# Side-chain edits in a minibinder against a Brevundimonas PIN domain-containing protein

Target, a PIN domain-containing protein from Brevundimonas: MRLVVDSSVAVKWFVTEAQSDEAQAVLDHELIAPQLLVAECANVFWKKARKHEMTPGQAMIAAANVSGVVELMGLSNLVMRAVDLANRLPHPAYDCFYLALAEMERCPLVTADDRLRRKLDEAGDICAAEILTLDTPMFARGMP

Starting binder: MDHWERLVRQIVEWLRRYESEEEVEEFIELATADDIDFDRLSRFVERQLERLDESGDESDEVKDAKFLLDFFLLVLKREKRRAERRQ

Predicted complex (target, then binder):
């Protein structure tokens, strides 16, 4: 199926963290994201390199390869809706680009961060996009 | 240049600096085949990772190479699954 992914999911493809196996299952789907994804992932990888969790070379490899597994979508068609959502939630606009894309493409957003999902639940019917987390059964890896 | 070609180029560049001409030729043949044998390519990459582990080399260059090869294995698993769905 077609899914929007955010940096919390994409980072787990390059760094072993909680739910990395579930994040790997997400790769079996058709993945899209705003071009903003690349900048967010680059910042996460840079922070990990500063903490010696990655080498500088590993951070560069990871940042360069995010775009190879996700189709990146331009921001200009998303910005008006993203800001509208950000004002209404309220919520930082960065995450709202992902919501705007998911709504426009009529597909779910997958995130490893439950805070945005909870905020949308509290806000009511502001956004038509469905939010999935990595706990969603479709991403399960072989539960006994 | 598509992502597959970019990854293959990165790995070839590493193999040429670190490994033998035979390893470079084998990888190129596997990765540029008209009908990619994902299992053979995965086994090639796994052998390279094993050699790097056995070397005891903890340099950043080796760490980066392992990281690139691990990511390539992830891409191979995805491409194998996609090929199986087309059957």

All structures and binding changes described here are computational predictions, and none has been confirmed by measurement.

## E61→A, F71→W and R81→K

In the E61→A, F71→W, R81→K variant, the predicted interaction with the target is strengthened. On binder helix 4, W71 keeps the phenylalanine's contacts with target F14 and N65 and also reaches V69. K81 preserves the salt bridge to target D28, position 61 stays off the interface, and binder H3 now rests against target N65. The larger ring plausibly covers more nonpolar surface, although its effect is not isolated. This variant becomes the incumbent, the design on which further edits are made.

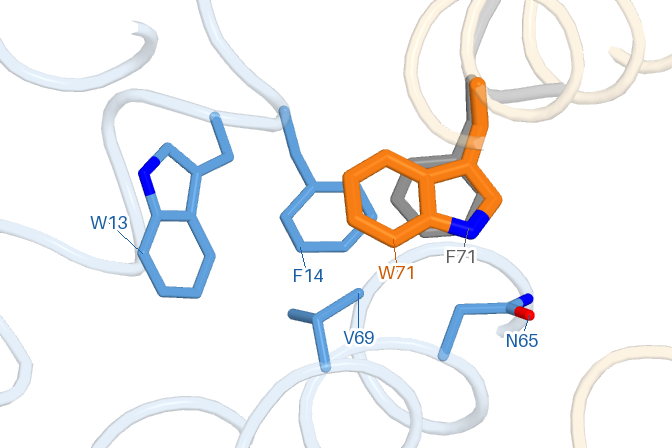
F71→W beside target W13, F14, N65 and V69, with the old side chain gray, the new one orange and target residues blue. Throughout, dashed lines are the polar contacts of just the one model drawn; only those that persist from model to model count as bonds in the text.

## F67→L, W71→F and L74→F

The predicted binding verdict for F67→L, W71→F and L74→F is a worsening. Binder F67 lies against target F14, M54, Q58, I61 and A62, whereas leucine reaches only Q58 and I61. F71 retains the tryptophan's partners, and F74 keeps target Q24 but loses L27. Poorer filling of the hydrophobic site around position 67 is a likely contributor, and the incumbent stays.

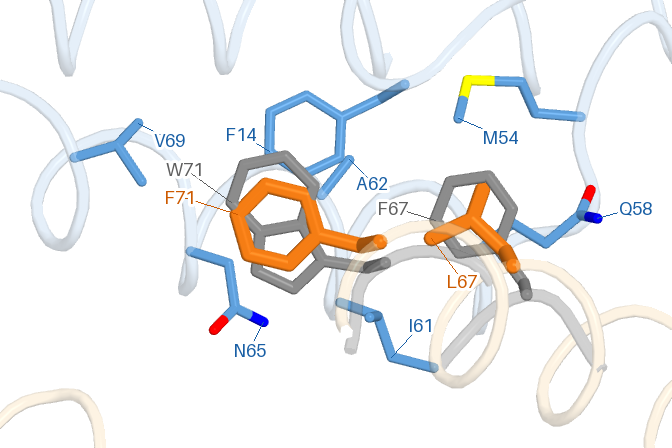
F67→L and W71→F with target F14, M54, Q58, I61, A62, N65 and V69.

## D64→V, W71→L and R78→L

Swapping in D64→V, W71→L and R78→L yields a much weaker predicted binder. V64 cannot make the aspartate's hydrogen bond to target T55, and L71 falls short of target V69. L78 still touches V69 but forfeits the arginine's hydrogen bonds to the backbone of target L27 and V69. Binder D60, K63 and L74 also lose contacts, suggesting that helix 4 loosens along its length. The edits are discarded.

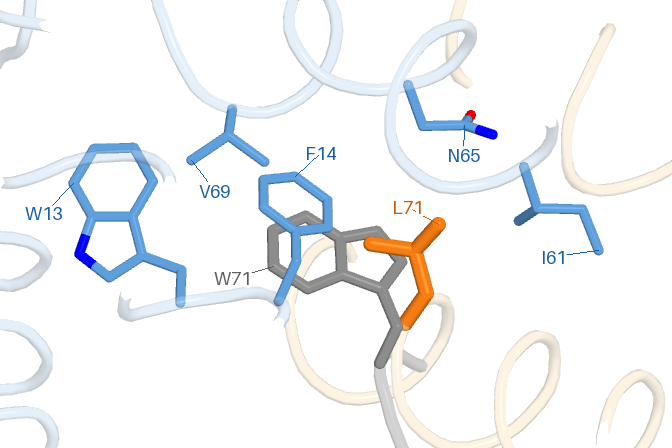
W71→L with target W13, F14, I61, N65 and V69.

## K63→H, K77→D and R82→Q

Against the incumbent, K63→H, K77→D and R82→Q are predicted to leave a poorer binder. H63 keeps the main-chain hydrogen bond to target Q58 but loses target T55. D77 removes a positive charge near target R141, which ought to help, and Q82 gives up only a glancing contact with target H29. These small changes do not clearly explain the decline, and none is kept.

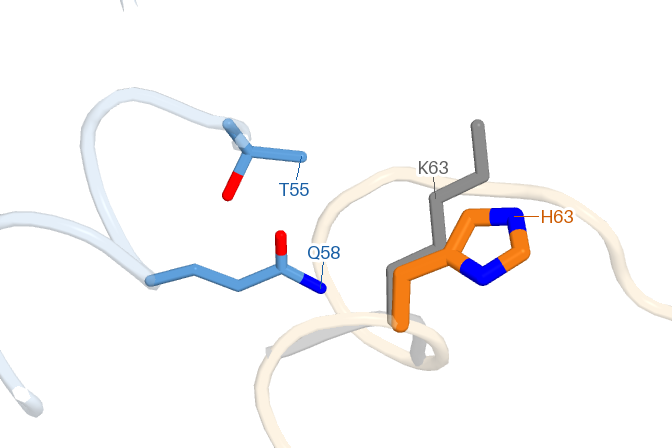
K63→H with target T55 and Q58.

## H3→Q, D64→F and F67→Q

Once H3→Q, D64→F and F67→Q are introduced, predicted binding becomes far weaker. The complex cannot be modelled reliably, so the new contacts are unknown. By inference, a polar glutamine suits the hydrophobic site of binder F67 poorly, while F64 brings bulk and no side-chain hydrogen bond to target T55. The incumbent is retained.

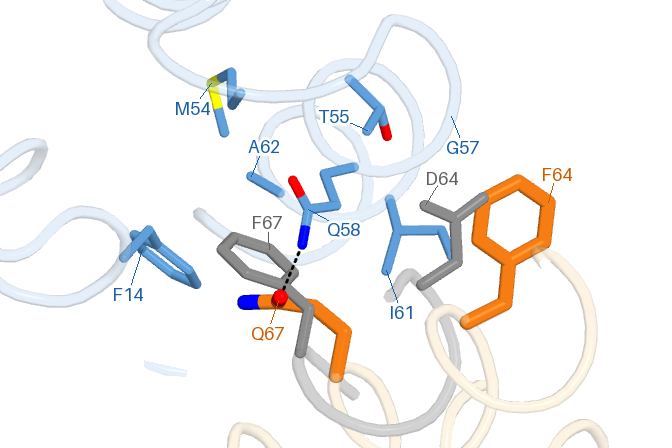
F67→Q and D64→F with target F14, M54, T55, G57, Q58, I61 and A62.

## E25→Q, L76→V and R78→K

With E25→Q, L76→V and R78→K in place, predicted binding is about the same as for the incumbent, which stays. Binder positions 25 and 76 lie outside the interface. K78 still hydrogen-bonds to the backbone of target L27 and exchanges the bond to V69 for one to H29. Either long, basic side chain seems able to serve these backbone carbonyls.

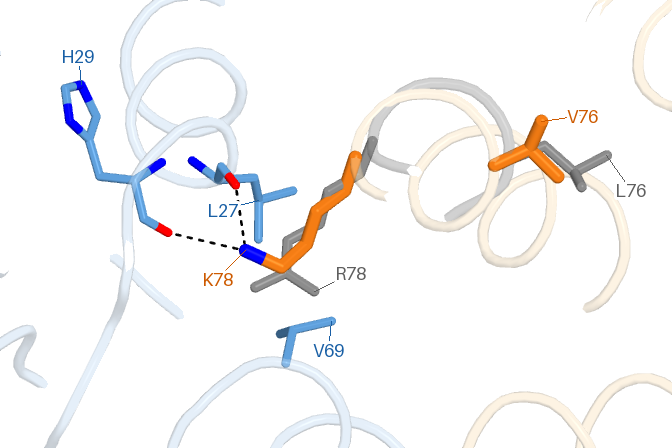
R78→K and L76→V with target L27, H29 and V69.

## H3→R, D60→Y and D64→N

In the H3→R, D60→Y, D64→N variant, the predicted interaction is preserved. R3, on binder helix 1, leaves target N65 but hydrogen-bonds to the backbone of S67 and V70. Y60 rests on target T55 as the aspartate did. N64 keeps the hydrogen bond to T55, suggesting that this position does not need a charge. The incumbent is unchanged.

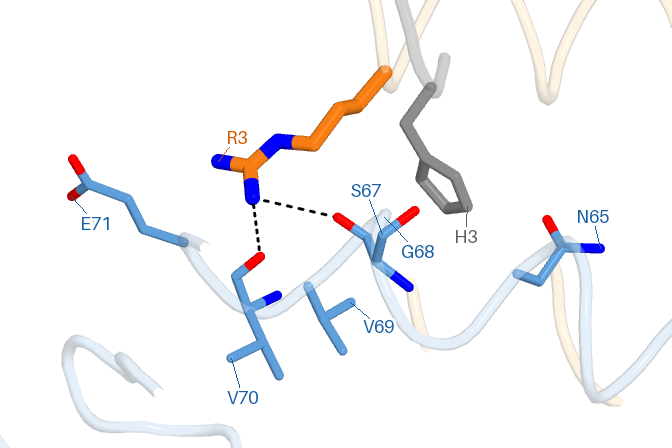
H3→R with target N65, S67, G68, V69, V70 and E71.

## H3→S, K63→Q and D64→N

For H3→S, K63→Q and D64→N, the predicted binding verdict is steady. S3 loses target N65 but hydrogen-bonds to the backbone of G68, and N64 again bonds to target T55. Q63 keeps the main-chain bond to target Q58 while losing T55, so that side-chain contact appears dispensable. The edits are not carried forward.

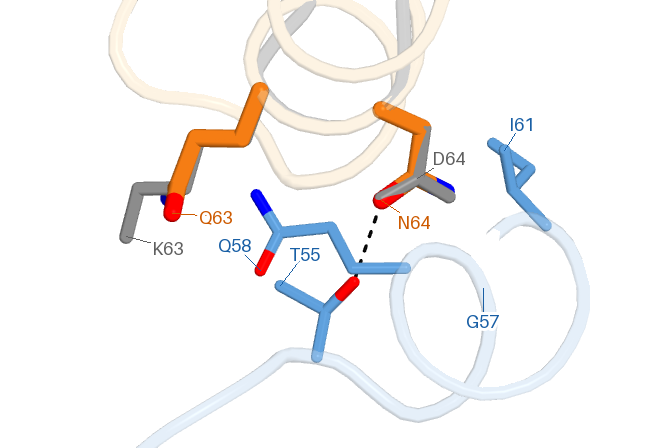
D64→N and K63→Q with target T55, G57, Q58 and I61.

## L7→E, Q10→M and K81→R

Swapping in L7→E, Q10→M and K81→R gives a weaker predicted binder. R81 maintains the salt bridge to target D28. On helix 1, E7 presses against target N65, binder H3 loses that contact, and M10 only grazes target I61, A64 and N65. Placing a carboxylate where leucine sat may be costly, but the contacts do not settle the cause. The incumbent stays.

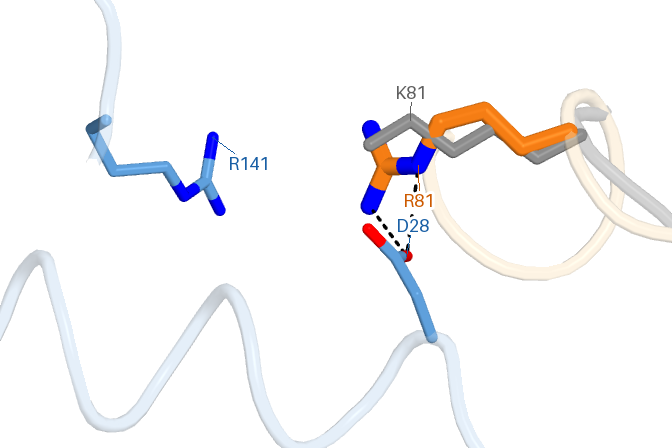
K81→R with target D28 and R141.

## D60→I, D64→H and F67→N

Relative to the incumbent, D60→I, D64→H and F67→N are predicted to make a far poorer binder. No dependable bound arrangement emerges, and the variant is dropped. As with F67→Q, a polar amide replaces the ring that lay against target F14, M54 and I61. Both variants also alter binder D64, so position 67 is a likely cause but not an isolated one.

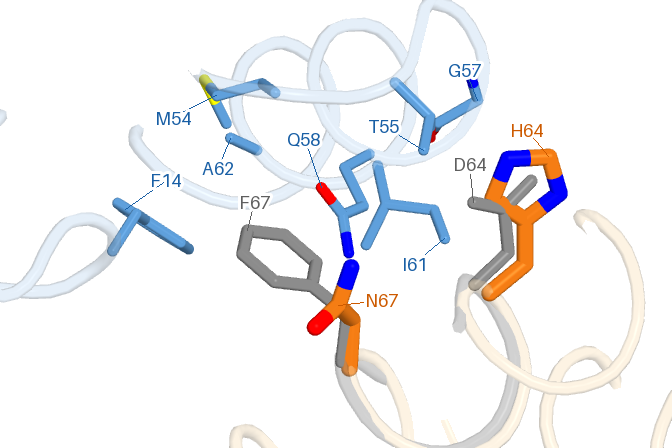
F67→N and D64→H, laid onto the earlier design's pose, with target F14, M54, T55, G57, Q58, I61 and A62.

## H3→Y, R17→K and L76→I

Once H3→Y, R17→K and L76→I are introduced, the design becomes a tighter predicted binder. Y3 keeps the histidine's contacts with target N65 and G68 and adds a hydrogen bond to N65, while binder L74 slips off target L27. Tyrosine offers a flat ring to the exposed glycine and a hydroxyl for polar partners. Positions 17 and 76 do not engage the target, though indirect effects cannot be excluded. This variant becomes the incumbent.

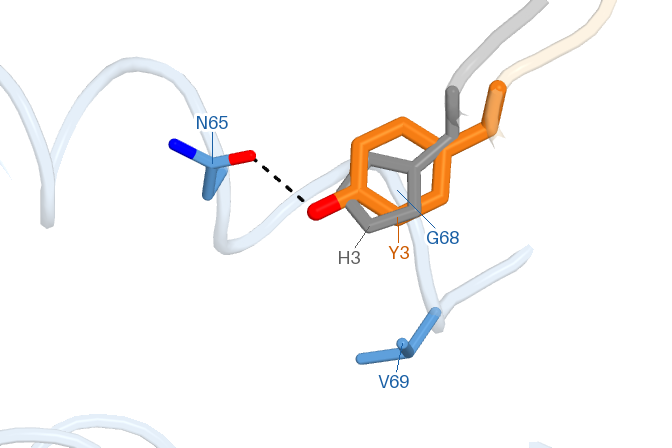
H3→Y with target N65, G68 and V69.

## F67→Y, K81→I and R85→M

With F67→Y, K81→I and R85→M in place, predicted binding is weaker than for the incumbent. Y67 gains a hydrogen bond to the backbone of target F14 but loses M54. I81 cannot form the salt bridge and only brushes target D28, as does position 85 before and after. Binder K77 also approaches the like-charged target R141. The lost charge pair or a partly buried hydroxyl could be responsible, and the edits are discarded.

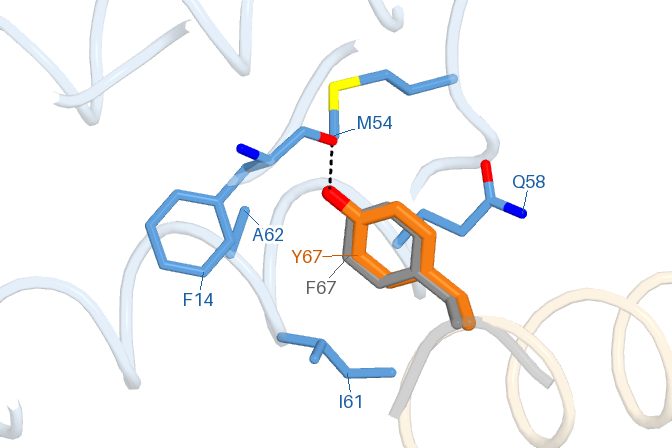
F67→Y with target F14, M54, Q58, I61 and A62.

## W14→H, E22→P and D53→E

In the W14→H, E22→P, D53→E variant, the modelled interaction is maintained. None of the original residues, on binder helices 1, 2 and 3 respectively, holds a lasting contact with the target, and H14 merely skims target I61. Their peripheral location probably explains the tolerance. The incumbent stays.

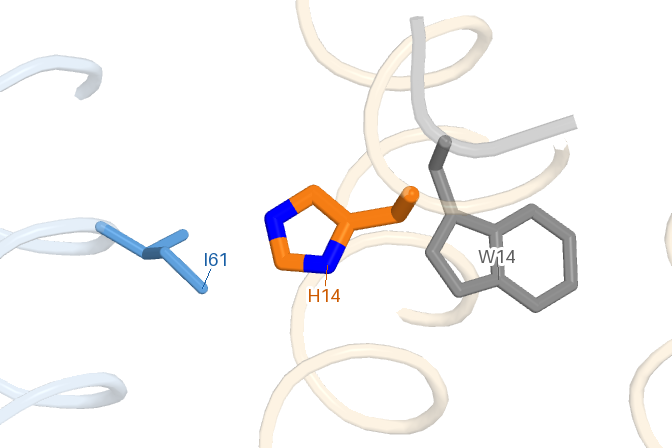
W14→H with target I61.

## Y3→S, L7→F and L74→A

The predicted binding verdict for Y3→S, L7→F and L74→A is a large decline. S3 loses target N65 and nearly leaves G68, which F7 now contacts. A74 is too short to lie firmly against target Q24. Because serine was tolerated at position 3 earlier, crowding by F7 or a gap left by A74 may contribute. The variant is dropped.

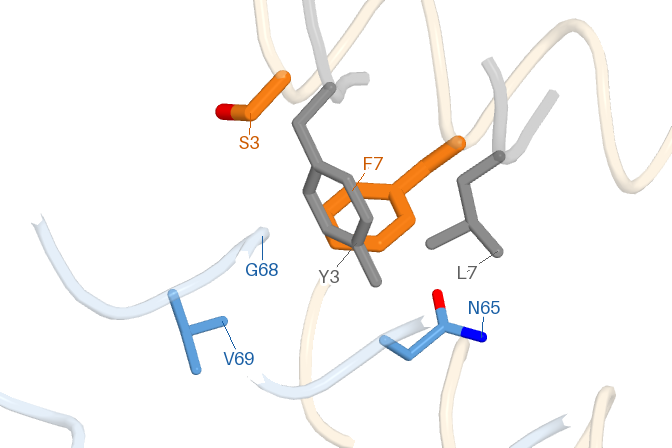
Y3→S and L7→F with target N65, G68 and V69.

## Y3→P, E19→R and E25→Q

Swapping in Y3→P, E19→R and E25→Q leaves predicted binding much like that of the incumbent, which is kept. P3 still covers target G68 but loses N65 altogether, while binder L74 regains target L27. Binder positions 19 and 25 remain off the interface. The tyrosine's hydrogen bond therefore seems not to be essential.

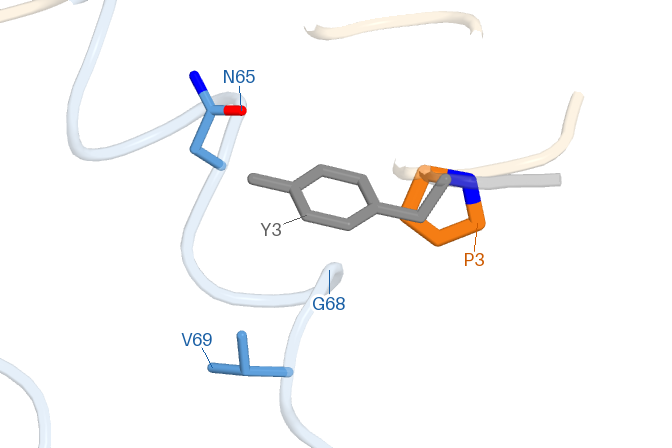
Y3→P with target N65, G68 and V69.

## Y3→L, K81→N and R85→K

Compared with the incumbent, Y3→L, K81→N and R85→K are predicted to give a poorer binder. L3 touches only target G68, and K85 stays at the fringe of target D28. N81 replaces the salt bridge to D28 with a hydrogen bond, and binder R78 loses its bond to the backbone of target V69. Since proline gave up the same position 3 contacts without evident cost, the missing charge at 81 is the likelier cause. The edits are not kept.

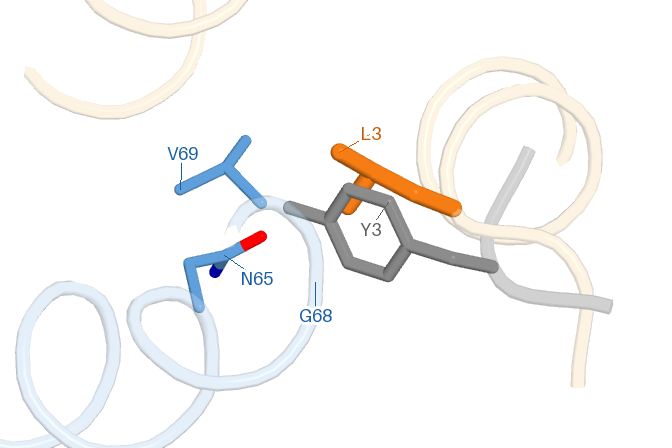
Y3→L with target N65, G68 and V69.

## F27→V, L49→I and D64→E

Once F27→V, L49→I and D64→E are introduced, predicted binding is neither tighter nor weaker. Binder positions 27 and 49 lie away from the target. The longer E64 keeps the hydrogen bond to target T55, adds one to the backbone of G57 and reaches Q58, while binder K63 loses T55. Glutamate thus appears to be another workable hydrogen-bonding group here. The incumbent stays.

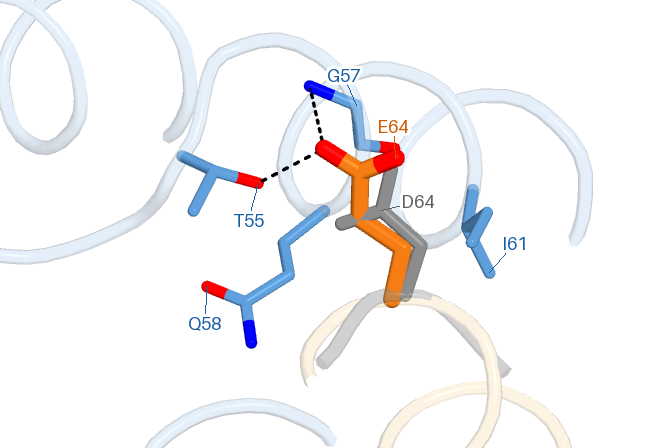
D64→E with target T55, G57, Q58 and I61.

## F67→Y, R78→K and K81→W

With F67→Y, R78→K and K81→W in place, predicted binding falls below that of the incumbent. Y67 keeps all the phenylalanine's partners and bonds to the backbone of target F14, and K78 behaves much as it did when tolerated earlier. W81 spreads over target D28, H29 and E30 and bonds to the D28 backbone, but the salt bridge is gone. Added contact apparently does not replace the charge pair, although Y67 may share the cost. The edits are discarded.

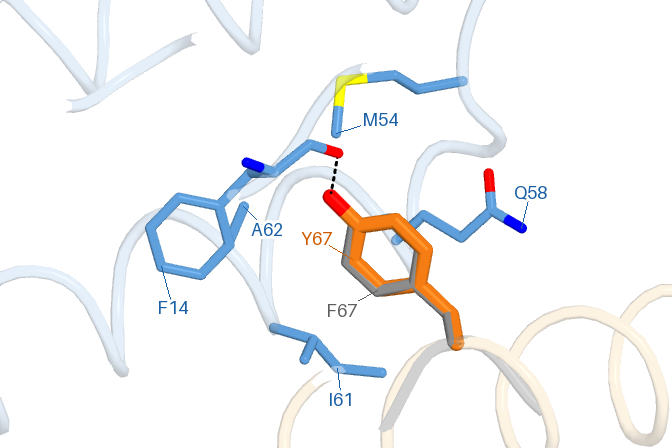
F67→Y with target F14, M54, Q58, I61 and A62.

## Resulting design and target preferences

The best design carries H3→Y, R17→K, E61→A, F71→W, L76→I and R81→K. It is predicted to bind better than the starting binder, through a confidently modelled interface.

Final binder: MDYWERLVRQIVEWLRKYESEEEVEEFIELATADDIDFDRLSRFVERQLERLDESGDESDAVKDAKFLLDWFLLVIKREKKRAERRQ

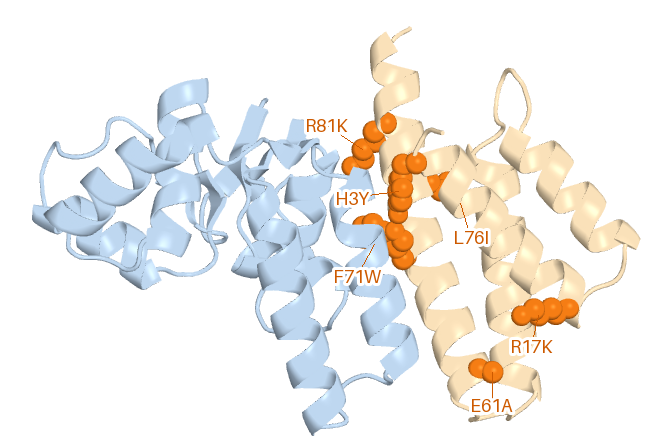
The final complex, with the target pale blue, the binder pale orange and side chains that differ from the start as orange spheres.

The predictions favor an aromatic center on binder helix 4. Phenylalanine at 67 covers target F14, M54, Q58, I61 and A62, and tryptophan at 71 spans target W13, F14, N65 and V69. Binder leucines 68 and 74 flank them, against target I61 and Q24 respectively.

Polar anchors are favored on either side. Binder position 64 suits aspartate, asparagine or glutamate, each hydrogen-bonding to target T55. Position 78 suits arginine or lysine, which bond to the target backbone around L27, and position 81 suits a positive charge paired with target D28. On helix 1, tyrosine at 3 meets target N65 and G68 in the best design, though this position tolerates considerable variety.

The predictions disfavor small or polar replacements for binder F67, nonpolar residues at 64 or 78, an uncharged residue at 81, and replacement of L7 or L74. Because every variant combines several edits, these preferences are inferred from patterns across variants.